# Designing a minibinder against a periplasmic protein

One helical tyrosine of the target, a periplasmic protein, meets three nonpolar side chains of the starting binder and hydrogen bonds to a fourth residue. Around it lie helical leucines, a nonpolar patch of strands and several charged groups.

Target sequence, possibly a single domain: MRDRATERWGTYEAFHIILGDKRVADIVVTNHAKSRYHDRINRENIGYEQIAGWAWECLKQGRITPYYRKEEDVYLIDDDLVMVAEFTEIPGEFDLAGRPLHRMIIVTFLGRMSETIELRDLKSYYSWLRHSRRMTLIKNSRKRR

Starting minibinder, 67 residues: NEREEDIAEEIYYFLRMLLRDPDFDDIARAHGMTKEELLREIARMLAKDFGLSDPAAREIVEAVLRQ

That tyrosine is Tyr126. Binder helix 1 runs past it and across the strands, while helices 2 and 3 meet the target's neighboring helical surface. All structures and effects on binding here are computed predictions, not measurements. Each mutant is made from the best design so far, called the template, and compared with it.

## 1. I7L+L46F

For the I7L+L46F mutant, the predicted strength of binding grows. In binder helix 1, Ile7 has no stable partner, whereas Leu7 rests against target Glu118. In helix 3, Phe46 keeps the old leucine's contact with target Leu122 and also reaches Tyr125. Fuller packing may explain the gain, though neither mutation is tested alone. Both enter the template.

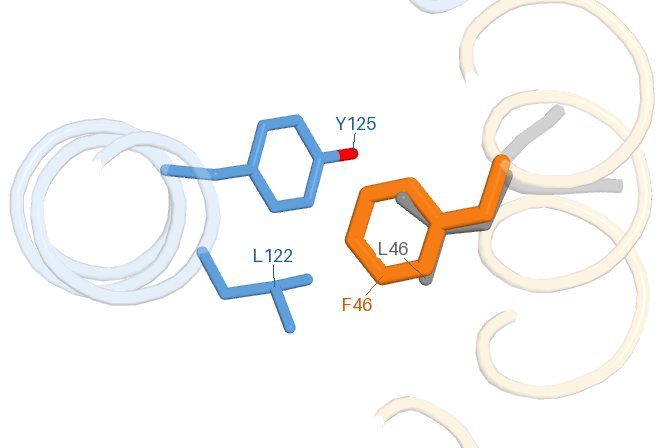
L46F with the old side chain in gray, the new one in orange, and target Leu122 and Tyr125 in blue. Throughout, dashed lines are the polar contacts of just the one model drawn; the discussion ignores those that don't recur across predictions.

## 2. Y13M+L38I

Against the template, Y13M+L38I is predicted to bind far more weakly. Binder Tyr13, in helix 1, lies on target Val84, Thr108 and Leu110, and Leu38, in helix 3, touches target Leu129. The mutant cannot be placed reliably, so its contacts are unknown. Methionine may cover the strands less well than a ring does, but L38I could also contribute.

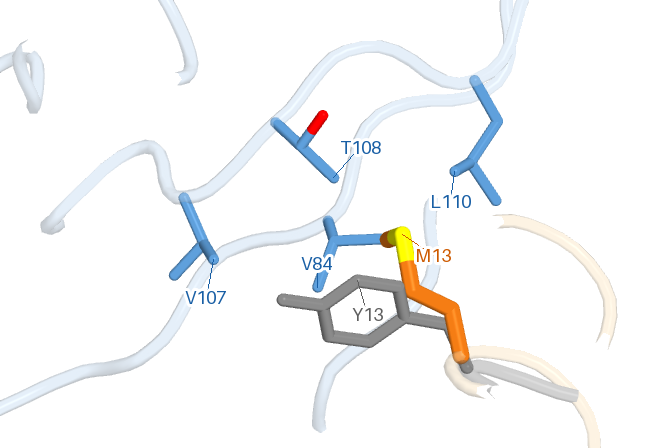
Y13M overlaid on the template's pose, with target Val84, Val107, Thr108 and Leu110.

## 3. L7N+D21N

Modelled binding after L7N+D21N is much weaker, and no dependable pose emerges. In the template, Leu7 touches target Glu118, while loop residue Asp21 hydrogen bonds to target Tyr126 and pairs with Arg130. Asparagine makes the first position polar and the second neutral, and either change could be costly.

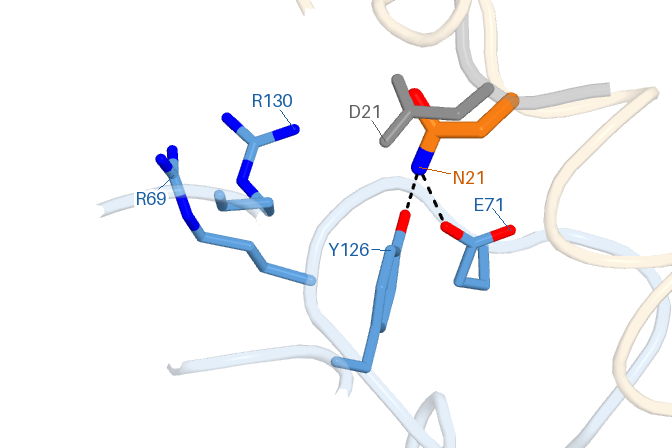
D21N near target Arg69, Glu71, Tyr126 and Arg130.

## 4. A30D

The A30D mutant is expected to bind about as strongly as the template. Ala30, in binder helix 2, only grazes target Ser132, Arg133 and Arg134. Asp30 makes a backbone-to-backbone hydrogen bond with Arg134, but binder His31 and Leu38 each lose an interaction with target Leu129. These changes may cancel, and the template keeps alanine.

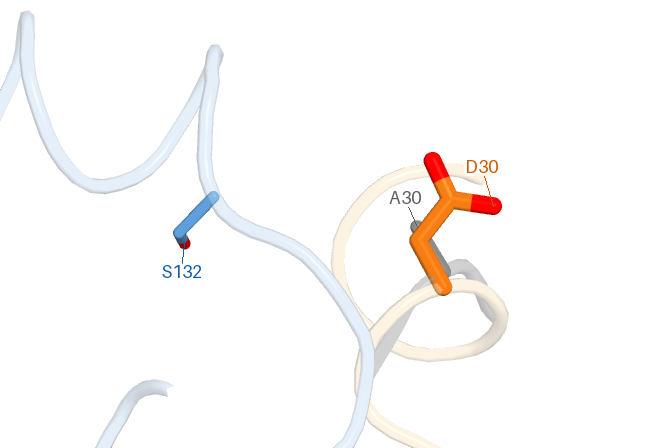
A30D beside target Ser132.

## 5. Y13H

Were the binder to take on Y13H, the predicted result would be a large loss of binding. The mutant has no trustworthy pose, and this time the effect belongs to position 13 alone. Histidine is smaller and more polar than tyrosine, so it probably covers target Val84, Thr108 and Leu110 poorly despite being aromatic.

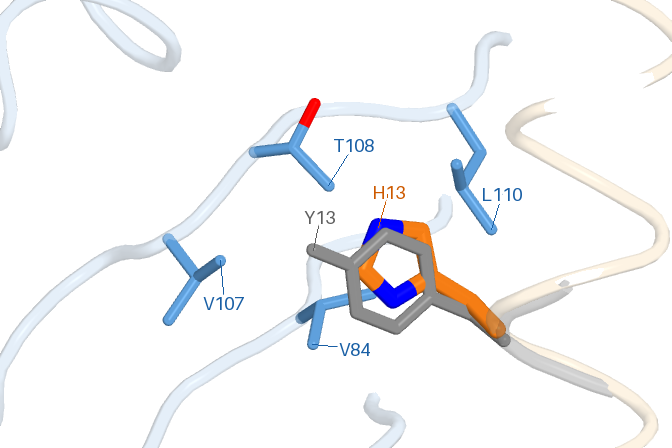
Y13H superimposed on the template's pose, with target Val84, Val107, Thr108 and Leu110.

## 6. L7S+D23E

Following L7S+D23E, the binder is computed to bind far more weakly. Ser7 gives up the contact with target Glu118. In helix 2, Glu23 keeps the salt bridge to target Arg130 but shifts its packing from that residue to Tyr126, and binder His31 stops leaning on target Leu129 and Ser132. Both mutants with a polar residue at position 7 fare badly, which suggests a need for nonpolar bulk, although each carries a second mutation.

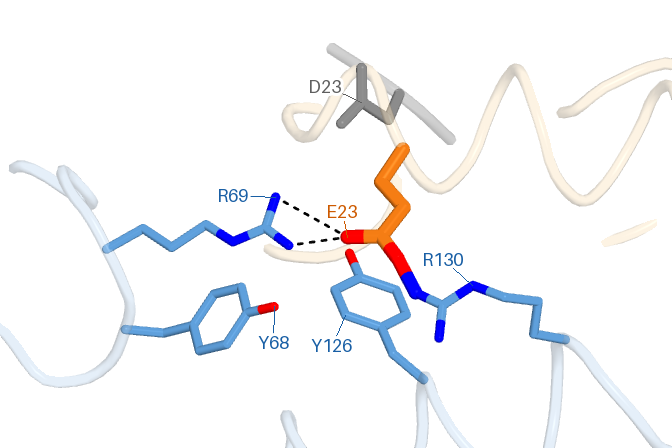
D23E with target Tyr68, Arg69, Tyr126 and Arg130.

## 7. R16Q

For the R16Q mutant, predicted binding strength shrinks sharply. Arg16, in binder helix 1, forms salt bridges with target Asp73 and Glu86. The mutant's placement is too uncertain to read contacts from, but neutral glutamine cannot balance these acids, which likely explains the loss.

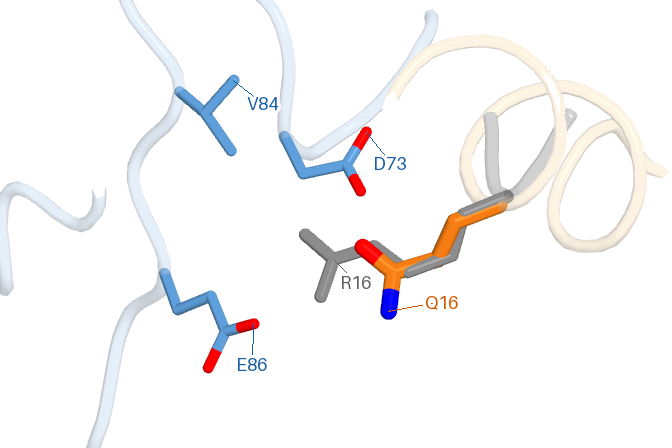
R16Q laid onto the template's pose, with target Asp73, Val84 and Glu86.

## 8. E10I

Compared with the template, E10I gives far stronger predicted binding. Glu10, in binder helix 1, touches target Leu119 while holding its charge close to target Glu118. Ile10 keeps the Leu119 contact and adds target Leu110. The mutation probably both relieves repulsion and gives the two leucines a hydrophobic partner. It is carried forward.

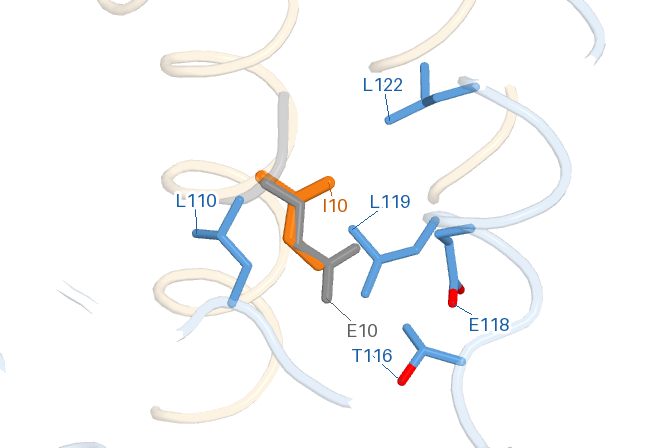
E10I among target Leu110, Glu118, Leu119 and Leu122.

## 9. E2K+E5K+Y13L

Computed binding after E2K+E5K+Y13L is much weaker. The two glutamates, early in binder helix 1, lie near target Asp39 and Arg36, and the lysines replacing them make little or no contact. Leu13 retains target Leu110 but misses Val84 and Thr108, and binder Arg16 loses its bridge to target Glu86. Given the Y13H result, losing tyrosine is the likeliest cause, though the lysines may share in it.

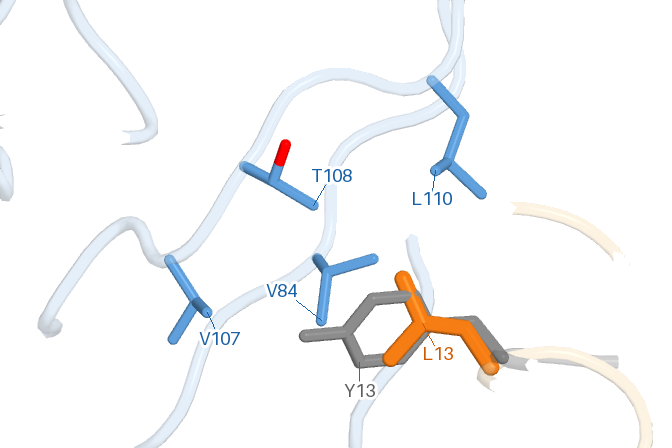
Y13L facing target Val84, Val107, Thr108 and Leu110.

## 10. E2R+A30D+P55E

The E2R+A30D+P55E mutant is predicted to bind about as strongly as the template. Binder Arg2 turns a like-charge encounter with target Asp39 into a salt bridge, and Asp30 again bonds to the backbone of target Arg134. Position 55, in helix 4, has no lasting contact either way. Polar bonds at the rim may add little because water competes for them. None of these mutations is kept.

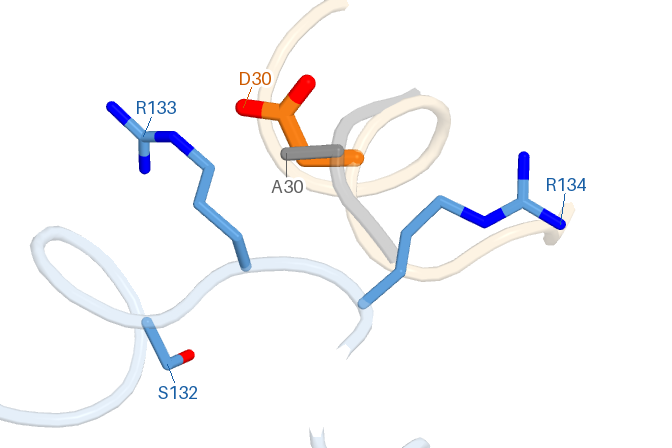
A30D alongside target Ser132, Arg133 and Arg134.

## 11. I27K

Were the binder to take on I27K, a loss of binding would be expected. Ile27, in helix 2, sits against target Leu129 and Arg130. Lys27 still touches Leu129 and hydrogen bonds to the target backbone there and at Ser132, but it leaves Arg130, and binder His31 loses packing too. The new bonds apparently do not repay the lost fit.

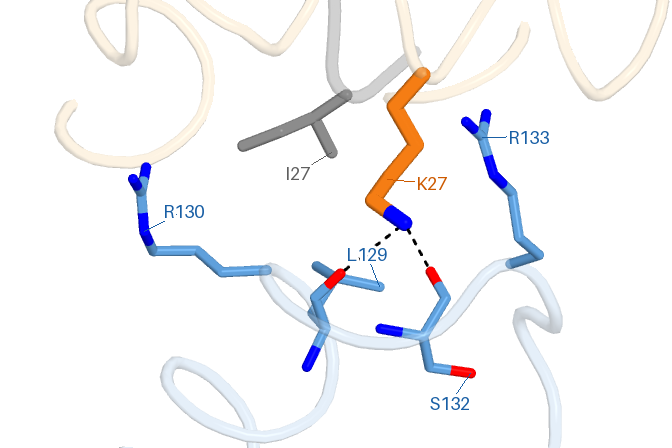
I27K with target Leu129, Arg130, Ser132 and Arg133.

## 12. H31R

Following H31R, modelled binding is about as strong as before. His31, in binder helix 2, bonds to the backbone of target Leu129, Ser132 and Arg134 and nestles against that stretch. Arg31 keeps only the bonds to Leu129 and Ser132, so the ring's packing seems dispensable. The template is unchanged.

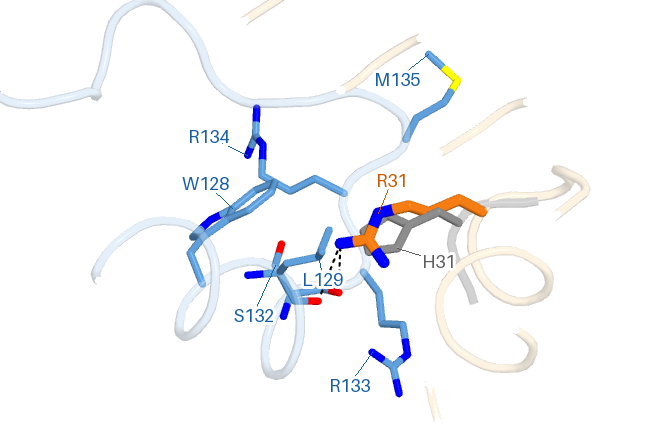
H31R beside target Leu129, Ser132, Arg133 and Arg134.

## 13. D6E+F14M+D21P

For the D6E+F14M+D21P mutant, computed binding strength falls steeply. In binder helix 1, Glu6 lacks the aspartate's salt bridges to target Arg36 and Arg40. Phe14 lies against target Leu122, Tyr125 and Tyr126, whereas Met14 meets only Tyr67. In the loop, Pro21 loses the bonds to target Tyr126 and Arg130. Disruption around Tyr126 is a plausible cause, but no single mutation can be blamed.

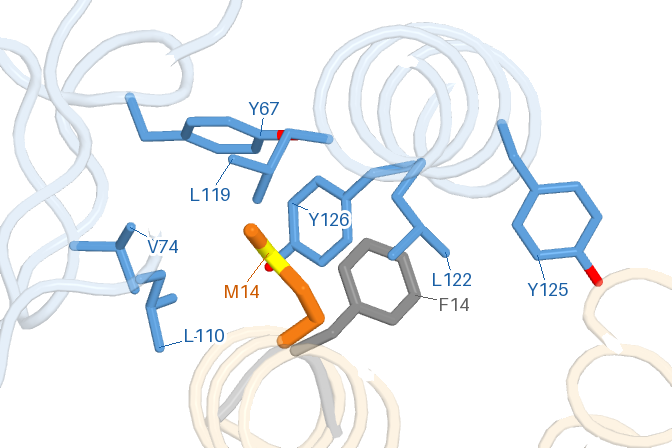
F14M amid target Tyr67, Leu122, Tyr125 and Tyr126.

## 14. R3K+M17R+A30L

Relative to the template, R3K+M17R+A30L is predicted to be a far weaker binder. Lys3 drops the salt bridge to target Glu118, while Leu30 gains packing with target Arg133. Met17, in binder helix 1, fits among target Tyr67, Glu71, Val74 and Tyr126, of which Arg17 keeps only Tyr126, adding a hydrogen bond to it. A charge may suit this largely nonpolar pocket poorly, though its effect is not isolated.

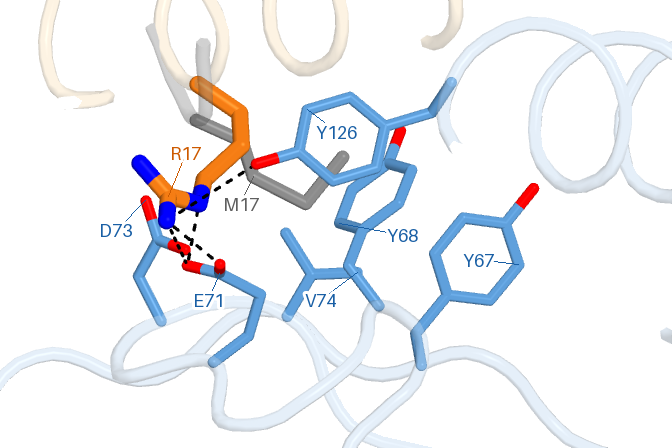
M17R with target Tyr67, Glu71, Val74 and Tyr126.

## 15. E2D+D6G

Predicted binding after E2D+D6G is about the same. Binder Asp2 no longer sits close to target Asp39, and Gly6 forfeits the salt bridges to target Arg36 and Arg40. Either those bridges contribute little or reduced repulsion offsets their loss. Neither mutation is adopted.

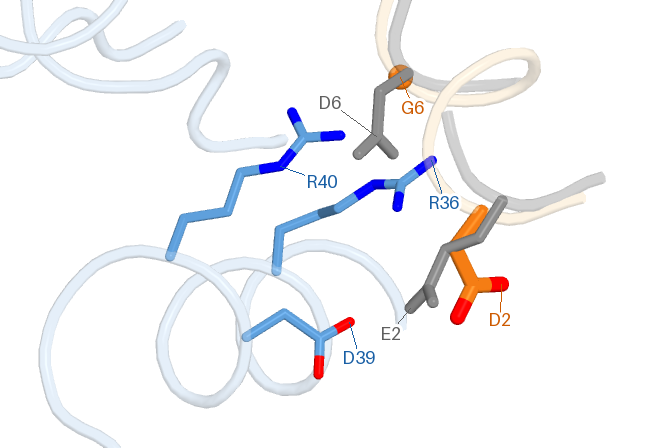
E2D+D6G near target Arg36, Asp39 and Arg40.

## 16. L18S+A30D

The L18S+A30D mutant is expected to bind much less strongly. Leu18, in binder helix 1, contacts target Tyr126 and Leu129, while the small, polar Ser18 merely brushes Tyr126. Binder Asp30 hardly reaches the target. Since A30D makes little difference in mutants 4 and 10, lost hydrophobic bulk at position 18 is the probable cause.

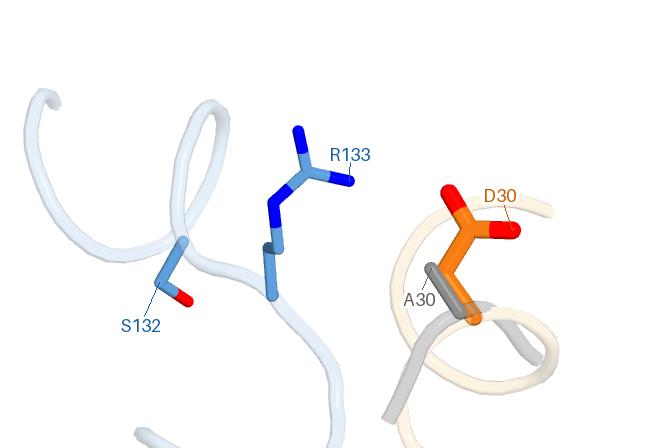
A30D next to target Ser132 and Arg133.

## 17. E2R+M33K+D49K

With E2R+M33K+D49K, the predicted result is an improvement in binding. Binder Arg2 removes a like charge near target Asp39 but scarcely touches it, and loop residue Lys33 loses methionine's faint contact with target Leu137. In helix 3, position 49 trades a salt bridge with target Arg142 for packing against Asp121. Binder Asp23, Asp26 and Ile27 also pick up target Arg133. Better charge matching may help, but the contacts do not single out one mutation. All three are kept.

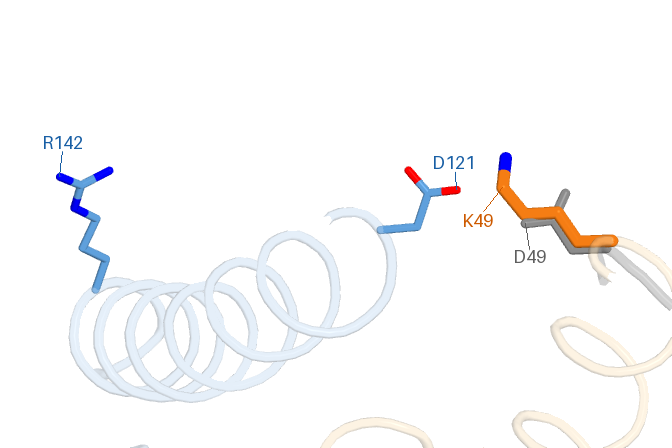
D49K with target Asp121 and Arg142.

## The final design

Mutant 17 is the best design overall. It carries E2R+I7L+E10I+M33K+L46F+D49K and is predicted to bind far more strongly than the starting binder, with a confidently modelled interface.

Final sequence: NRREEDLAEIIYYFLRMLLRDPDFDDIARAHGKTKEELLREIARMFAKKFGLSDPAAREIVEAVLRQ

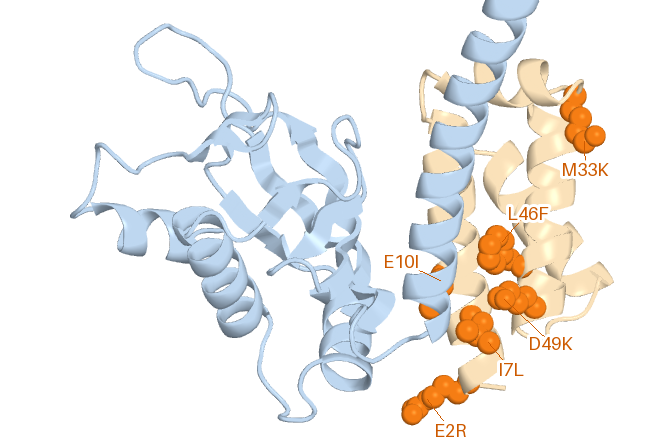
The final complex, with the target in pale blue, the binder in pale orange and side chains that differ from the start as orange spheres.

## What this target wants from a binder

The predictions favor a broad nonpolar face on binder helix 1. Ile10, against target Leu110 and Leu119, gives the clearest single gain, and Tyr13 covers the strands better than any replacement tried. Phe14, Met17 and Leu18 surround target Tyr126, while Leu7 and helix 3's Phe46 extend the packing to target Glu118, Leu122 and Tyr125. The evidence for these five comes from combined mutations.

Beside this face, they favor a positive Arg16 for target Asp73 and Glu86, a nonpolar Ile27 on target Leu129, and probably the acidic Asp21 and Asp23 for target Arg130. Binder positions 2, 30 and 31 appear more tolerant, and extra polar bonds from positions 2 and 30 bring no clear predicted benefit.

The predictions argue against an acid at binder position 10, a smaller side chain at 13, loss of the charge at 16 and lysine at 27. Less certainly, they also disfavor polar or charged residues at 7, 17 and 18.